Binder design against acireductone dioxygenase

Target, a eukaryotic acireductone dioxygenase: MAILQAWFMDDVPNDPQLPHQRNPKEFVSPDYLAELGVLHWKLNPEKYEDDEELEKIRADRGYNYMDLLDLCPEKVENYEQKLKNFYTEHIHADEEIRYCLEGSGYFDIRDNDDRWIRIWIKAGDLIILPAGIYHRFTLDTSNYIKLMRLFVGEPVWTAYNRPQEEHPARRNYMFNFGQKIGTPLKAH

Starting minibinder: QRPPRQDEIDAMKRAVKDSDYLYRQLQRLVAAGLNPRYRVRDSGTPYLEFREPEGNLVEVRAN

Folding the sequences together gives this model.
Amino acid sequence: MAILQAWFMDDVPNDPQLPHQRNPKEFVSPDYLAELGVLHWKLNPEKYEDDEELEKIRADRGYNYMDLLDLCPEKVENYEQKLKNFYTEHIHADEEIRYCLEGSGYFDIRDNDDRWIRIWIKAGDLIILPAGIYHRFTLDTSNYIKLMRLFVGEPVWTAYNRPQEEHPARRNYMFNFGQKIGTPLKAH
Amino acid sequence: QRPPRQDEIDAMKRAVKDSDYLYRQLQRLVAAGLNPRYRVRDSGTPYLEFREPEGNLVEVRAN
Repeated sequence: MAILQAWFMDDVPNDPQLPHQRNPKEFVSPDYLAELGVLHWKLNPEKYEDDEELEKIRADRGYNYMDLLDLCPEKVENYEQKLKNFYTEHIHADEEIRYCLEGSGYFDIRDNDDRWIRIWIKAGDLIILPAGIYHRFTLDTSNYIKLMRLFVGEPVWTAYNRPQEEHPARRNYMFNFGQKIGTPLKAH
Repeated sequence: QRPPRQDEIDAMKRAVKDSDYLYRQLQRLVAAGLNPRYRVRDSGTPYLEFREPEGNLVEVRAN
């Protein structure tokens, strides 16, 4: 029963698959993530094929598309290039819904002060990233994740690499969430 | 992966006809040119396999 773990990233430009926690560590609460538009649920991943909680989320939000994706070195051609592609900072026009069934990985998001927050997704974590939030993905050093991906209707997979300040989804994101958190470092 | 022939598409339609979800997804994937293929796991679970536009090989299952 682990709560979703997230932290502000350090600025060390080494292996992206390392935790990159600051020293001292600066954890980010689920409430802070929610102010940025990030939602999460903790589900039982062993039940994913017949899970009333999952079906309620899907019904309430209209997620009528689902697929399964395994990421690991053994199954993915050009694995290192694939990870590099996932790690390019971008937005989508639609929200991104990912449910971790096995393994683990990192979703990084930008806050309103343009700081990187790293979210550690483990088996049982279902996360929704809002349309227009800058984000990226990588695996942790376990080099394995199995994800269920959800979508409303037919998936539109297009990623728009930063900068995208004029993209309609980005403008809408900033309208809805860009003013929800104060600028704590400005209090100096 | 080459596009499936019409006879292959028709055979897949018959294989998934009892799942409204798989049938709908098969039609959508064929129409989108994503060249889906019908597979059955050793457990007997049917699914469609395709490579989505980002290049990831994925499974679509009835569950």

All structures and binding effects described here were computed, and none was measured.

1. Predicted binding after p.Asn56Asp was on par with that of the running best, the starting design. In the binder's third strand, Asn56 had rested against target Leu69 and Phe86. Aspartate kept Leu69, left Phe86 and formed a salt bridge with target Lys82, while binder residues 52 and 53 lost their packing on target Trp157. The new charge pair may have merely offset the lost packing. The mutation was not kept.

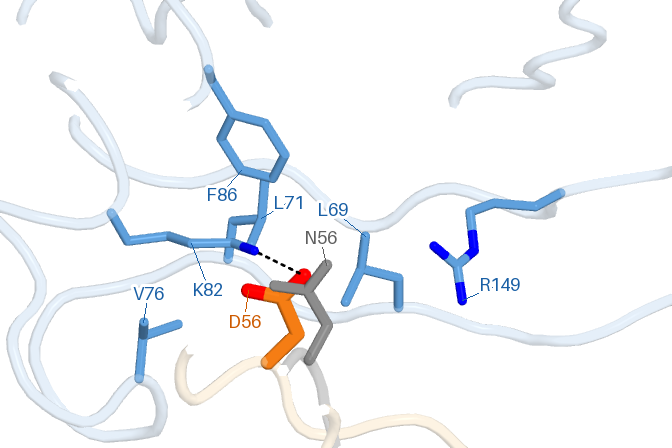
The p.Asn56Asp site, with the old side chain in gray, the new one in orange and target residues, including Leu69, Lys82 and Phe86, in blue. In every panel, a dashed line is a polar contact in that particular model; the text follows the consensus of the predictions, so the two can differ.

2. The model suggested that p.Tyr21Phe left affinity for the target higher than before. Tyr21, in the binder's second helix, had hydrogen-bonded to the backbone of target Met66. Phenylalanine, which lacks the hydroxyl, packed against target Tyr65 instead, and binder Arg61 gained a backbone-to-backbone hydrogen bond with Met66. Removing the hydroxyl plausibly freed the target's strand to pair with the binder's. This mutant became the running best.

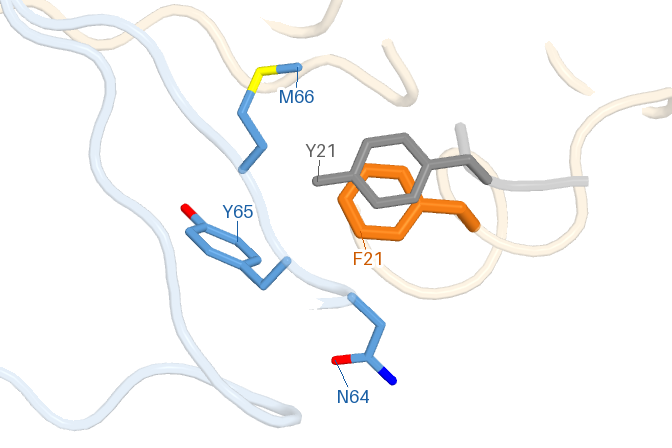
The p.Tyr21Phe site beside target Asn64, Tyr65 and Met66.

3. The p.Phe21Leu mutant was predicted to bind the target far worse. Phe21 had lain against target Tyr65, but with leucine in this helix position the binder could not be placed reliably. Leucine is hydrophobic too, so the result hinted that the flat aromatic ring mattered. Phe21 was retained.

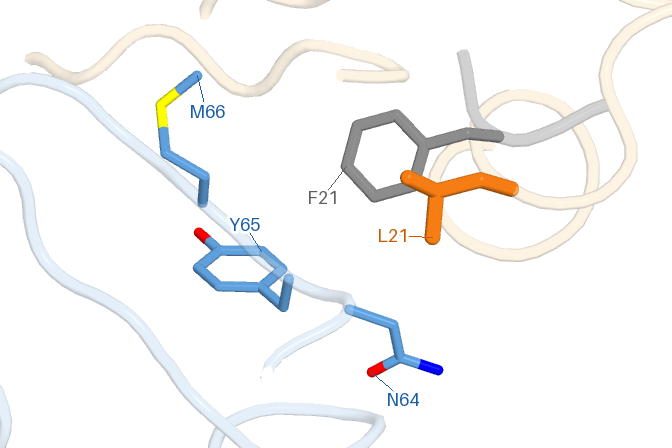
The p.Phe21Leu site with target Asn64, Tyr65 and Met66.

4. For p.Arg28Leu, the computed verdict was strongly destabilizing for binding. Arg28, further along the same helix, had packed against Glu154 and Pro155 in a target loop. The mutant gave no trustworthy complex to inspect. A shorter, uncharged side chain was probably a poor partner for that acidic spot, and the mutation was dropped.

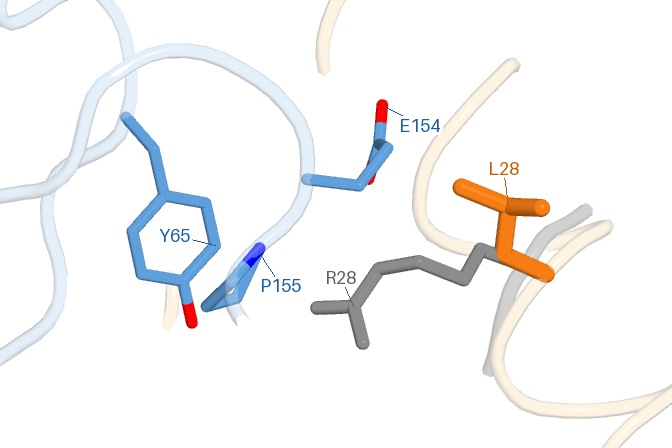
The p.Arg28Leu site near target Tyr65, Glu154 and Pro155.

5. The complex bearing p.Glu59Leu was predicted to be looser than that of the running best. Glu59, in the binder's third strand, had both packed against target Leu68 and paired with its backbone. Leucine preserved the backbone bond but lost the packing, and binder Arg61 lost its hydrogen bonds to target Tyr48 and Met66. A new bond from binder Asn63 to target Arg58 apparently did not compensate. Glu59 stayed.

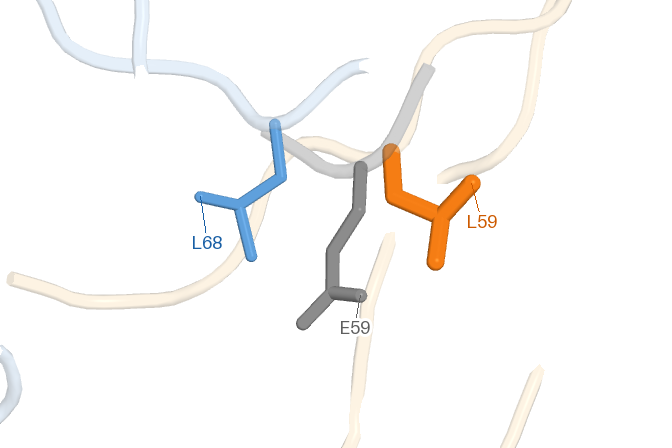
The p.Glu59Leu site next to target Leu68.

6. Predicted binding after p.Val58Tyr was far worse than that of the running best. Binder Val58, also in the third strand, had sat against target Asp67. No dependable arrangement emerged with tyrosine, whose large ring may have been too bulky where the strands met. The mutation was discarded.

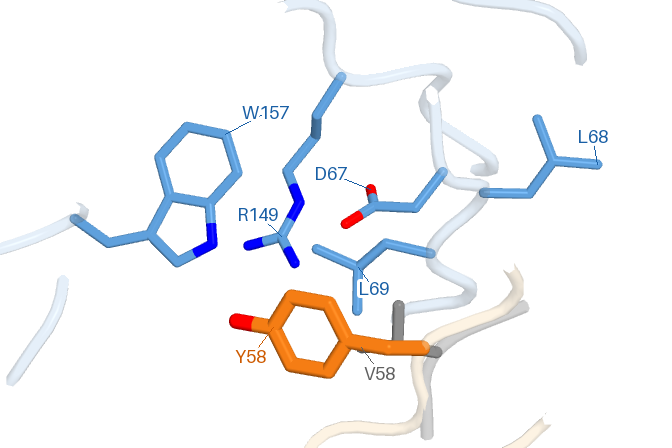
The p.Val58Tyr mutant laid onto the earlier design's pose, with target Asp67, Leu68, Leu69, Arg149 and Trp157.

7. The model suggested that p.Arg61His lowered affinity for the target. From the third strand, Arg61 had formed a salt bridge with target Glu49 and a hydrogen bond with Tyr48, packing against both and against Met66 and Leu68. Histidine kept the Met66 and Leu68 packing and the backbone bond to Met66, but no longer engaged Tyr48 or Glu49. Being shorter and mostly neutral, it presumably could not replace arginine's reach and charge. Arg61 remained.

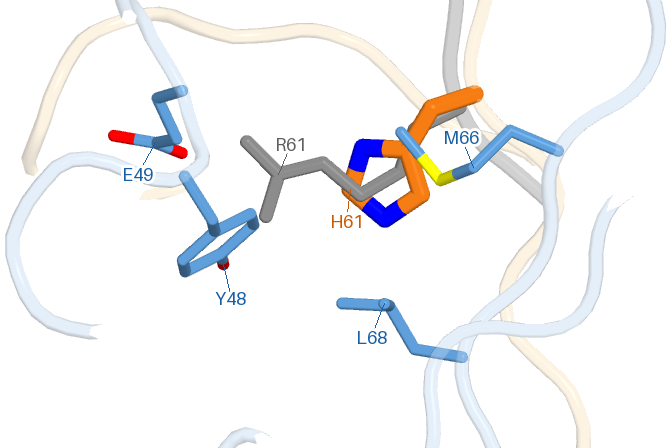
The p.Arg61His site among target Tyr48, Glu49, Met66 and Leu68.

8. The p.Asn63Arg mutant was predicted to bind the target better. At the binder's C-terminal end, asparagine and arginine alike only grazed target Glu49 and Met66, so the contacts did not explain the gain. Longer-range attraction between arginine and the acidic surface around Glu49 was one possibility. This mutant became the running best.

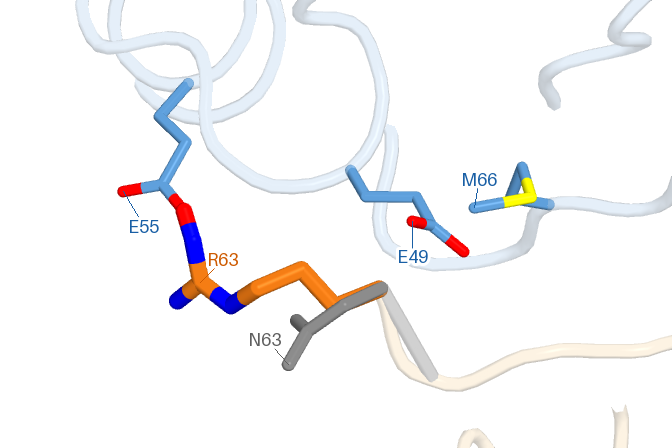
The p.Asn63Arg site near target Glu49, Glu55 and Met66.

9. For p.Phe21Met, the computed verdict was strongly destabilizing for binding. Methionine still packed from the helix against target Tyr65, as phenylalanine had. However, binder Thr45 lost its hydrogen bond to target Glu49 and Arg61 lost its packing on Tyr48 and Glu49, although new contacts appeared at target Trp157 and Phe86. Together with the leucine result, this suggested that a rigid ring seated the binder better than an aliphatic chain. Phe21 was again retained.

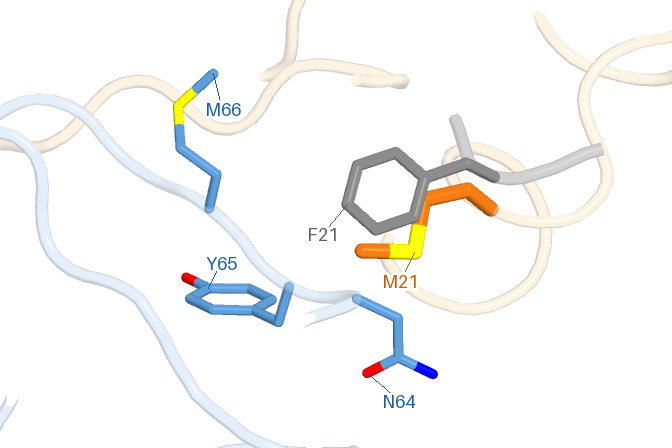
The p.Phe21Met site beside target Asn64, Tyr65 and Met66.

10. The complex bearing p.Val58Ile was predicted to be much looser than that of the running best. Isoleucine touched target Asp67 and Leu69 just as valine had, and the only contact lost was the hydrogen bond from binder Thr45 to target Glu49. That hardly accounted for so large a drop. Since tyrosine had also fared badly, this strand position seemed to tolerate little extra volume, and valine stayed.

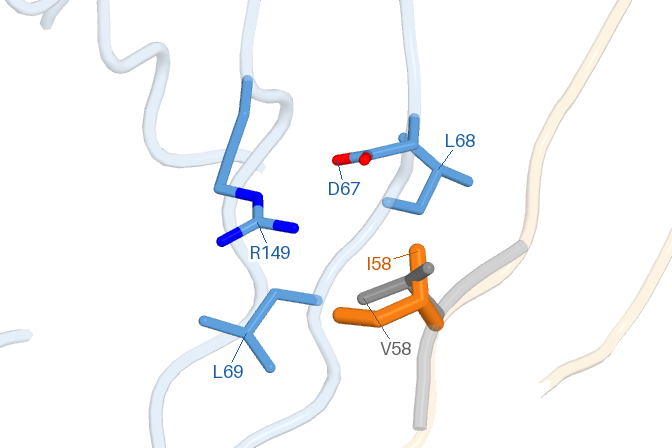
The p.Val58Ile site with target Asp67, Leu68, Leu69 and Arg149.

11. Predicted binding after p.Glu54Lys was far worse than that of the running best. Glu54, in the loop before the binder's third strand, had packed on target Trp157 and hydrogen-bonded through its backbone to target Lys82. The lysine mutant could not be positioned with any certainty. Reversing the charge near target Lys82 and Arg149 may have introduced repulsion. The mutation was not kept.

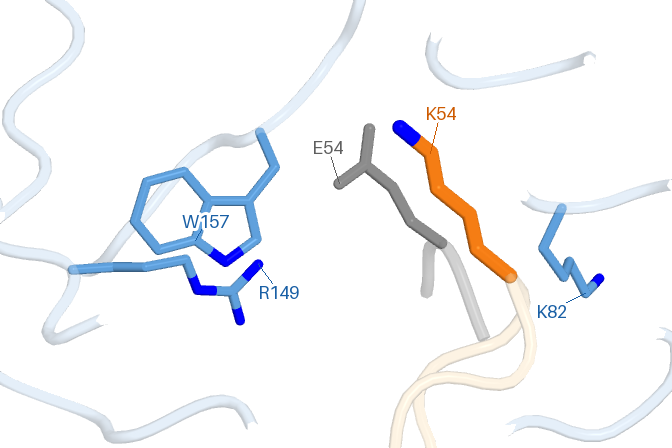
The p.Glu54Lys site near target Lys82, Arg149 and Trp157.

12. The model suggested that p.Arg63Ser left affinity far lower than before. The terminal arginine had only brushed target Glu49 and Met66, and serine was similarly distant from target Arg58 and Met66. Elsewhere, the Thr45 bond to target Glu49 and the Arg61 packing on target Tyr48 disappeared. Direct contacts again explained little, but both neutral residues tried here trailed arginine, consistent with a benefit from positive charge. Arg63 stayed.

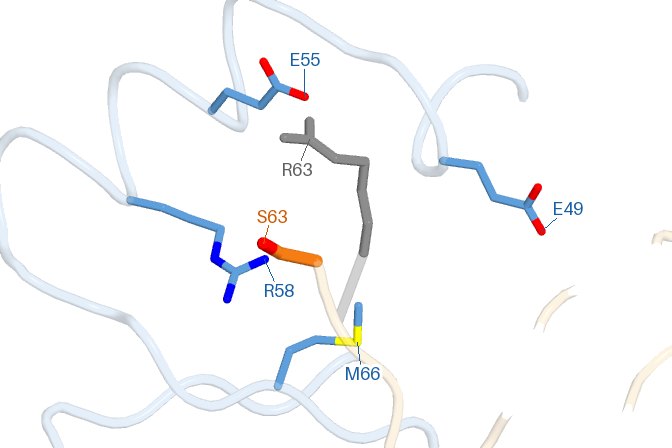
The p.Arg63Ser site with target Glu49, Glu55, Arg58 and Met66.

13. The p.Asn56Leu mutant was predicted to bind the target better. In the running best, Asn56 had packed on target Leu69 and hydrogen-bonded to Lys82. Leucine gave up both and settled against target Val76 and Phe86. Since aspartate had brought no gain even with a salt bridge, covering these hydrophobic residues appeared more valuable than polar pairing with Lys82. This mutant became the running best.

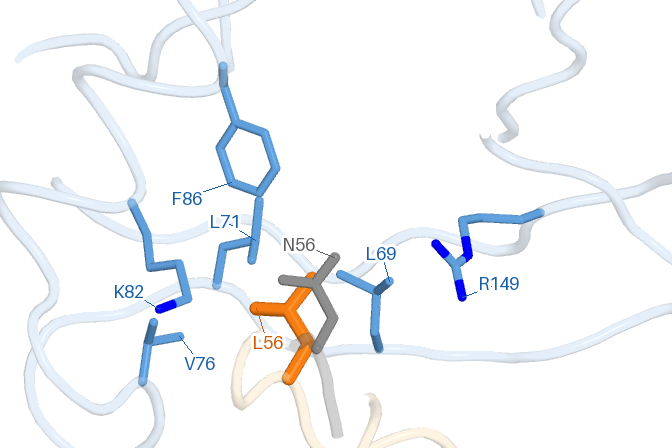
The p.Asn56Leu site among target Leu69, Val76, Lys82 and Phe86.

14. For p.Glu52Asp, the computed verdict was destabilizing for binding. In the binder's second strand, aspartate preserved glutamate's salt bridge with target Arg149 and added packing on Trp157. However, binder Arg28 lost its salt bridge to target Glu154, Thr45 its bond to Glu49, and Glu54 its backbone bond to Lys82. The shorter side chain may have shifted the binder in reaching Arg149. Glu52 was retained.

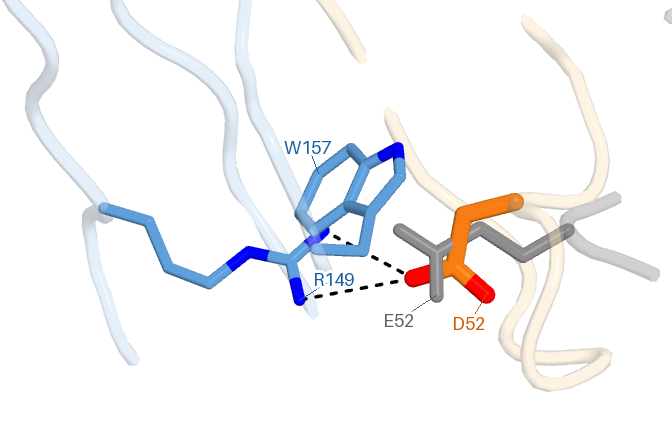
The p.Glu52Asp site beside target Arg149 and Trp157.

15. The complex bearing p.Arg28His was predicted to be much looser than that of the running best. From the second helix, Arg28 had packed on target Glu154 and Pro155 and formed a salt bridge with Glu154, whereas histidine scarcely reached that glutamate. Binder Thr45 and Arg61 also lost contacts with target Glu49 and Tyr48, respectively. As with leucine, the likely shortfall was in length and positive charge. The mutation was dropped.

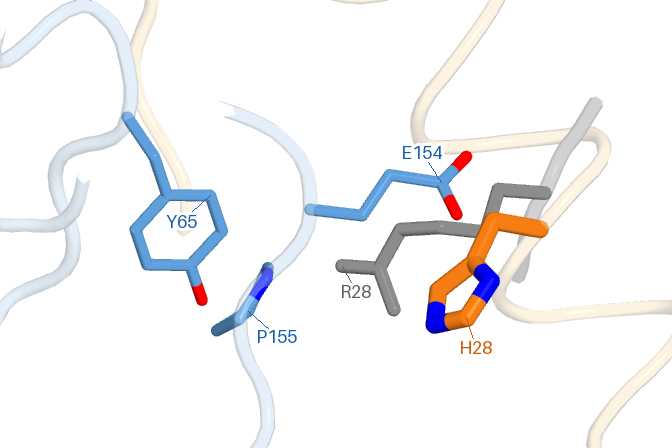
The p.Arg28His site near target Tyr65, Glu154 and Pro155.

The best design overall was mutant 13, which carried p.Tyr21Phe, p.Asn56Leu and p.Asn63Arg. It was predicted to bind far better than the starting design, with a confidently modelled interface.

Final sequence: QRPPRQDEIDAMKRAVKDSDFLYRQLQRLVAAGLNPRYRVRDSGTPYLEFREPEGLLVEVRAR

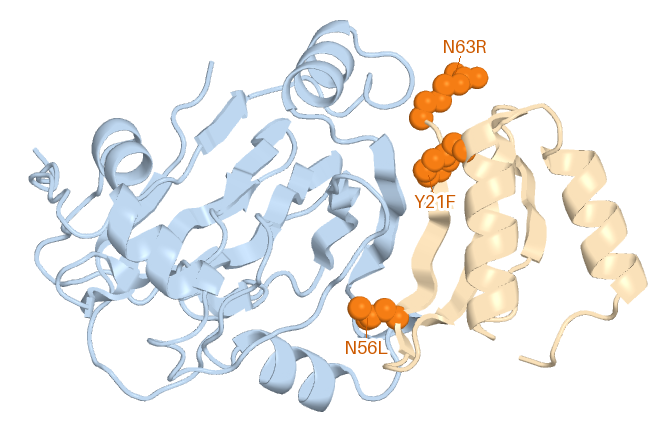
The final complex, with the target in pale blue, the binder in pale orange and the side chains that differ from the start as orange spheres.

The predictions favored a binder whose third strand paired, through the backbones of residues 59 and 61, with target Leu68 and Met66. Around that pairing they favored phenylalanine at binder position 21 against target Tyr65, leucine at 56 against Val76 and Phe86, and a compact valine at 58 against Asp67. They also favored long, charged side chains facing opposite charges on the target: Arg28 at Glu154, Arg61 at Glu49 and Glu52 at Arg149. Glutamate was preferred to the alternatives tried at 54 and 59, and arginine at 63, although that residue made little direct contact. The changes to avoid, on the same computed evidence, were aliphatic residues at 21, added bulk at 58, a positive charge at 54, leucine at 59, and shortening or neutralizing the side chains that formed the final design's salt bridges.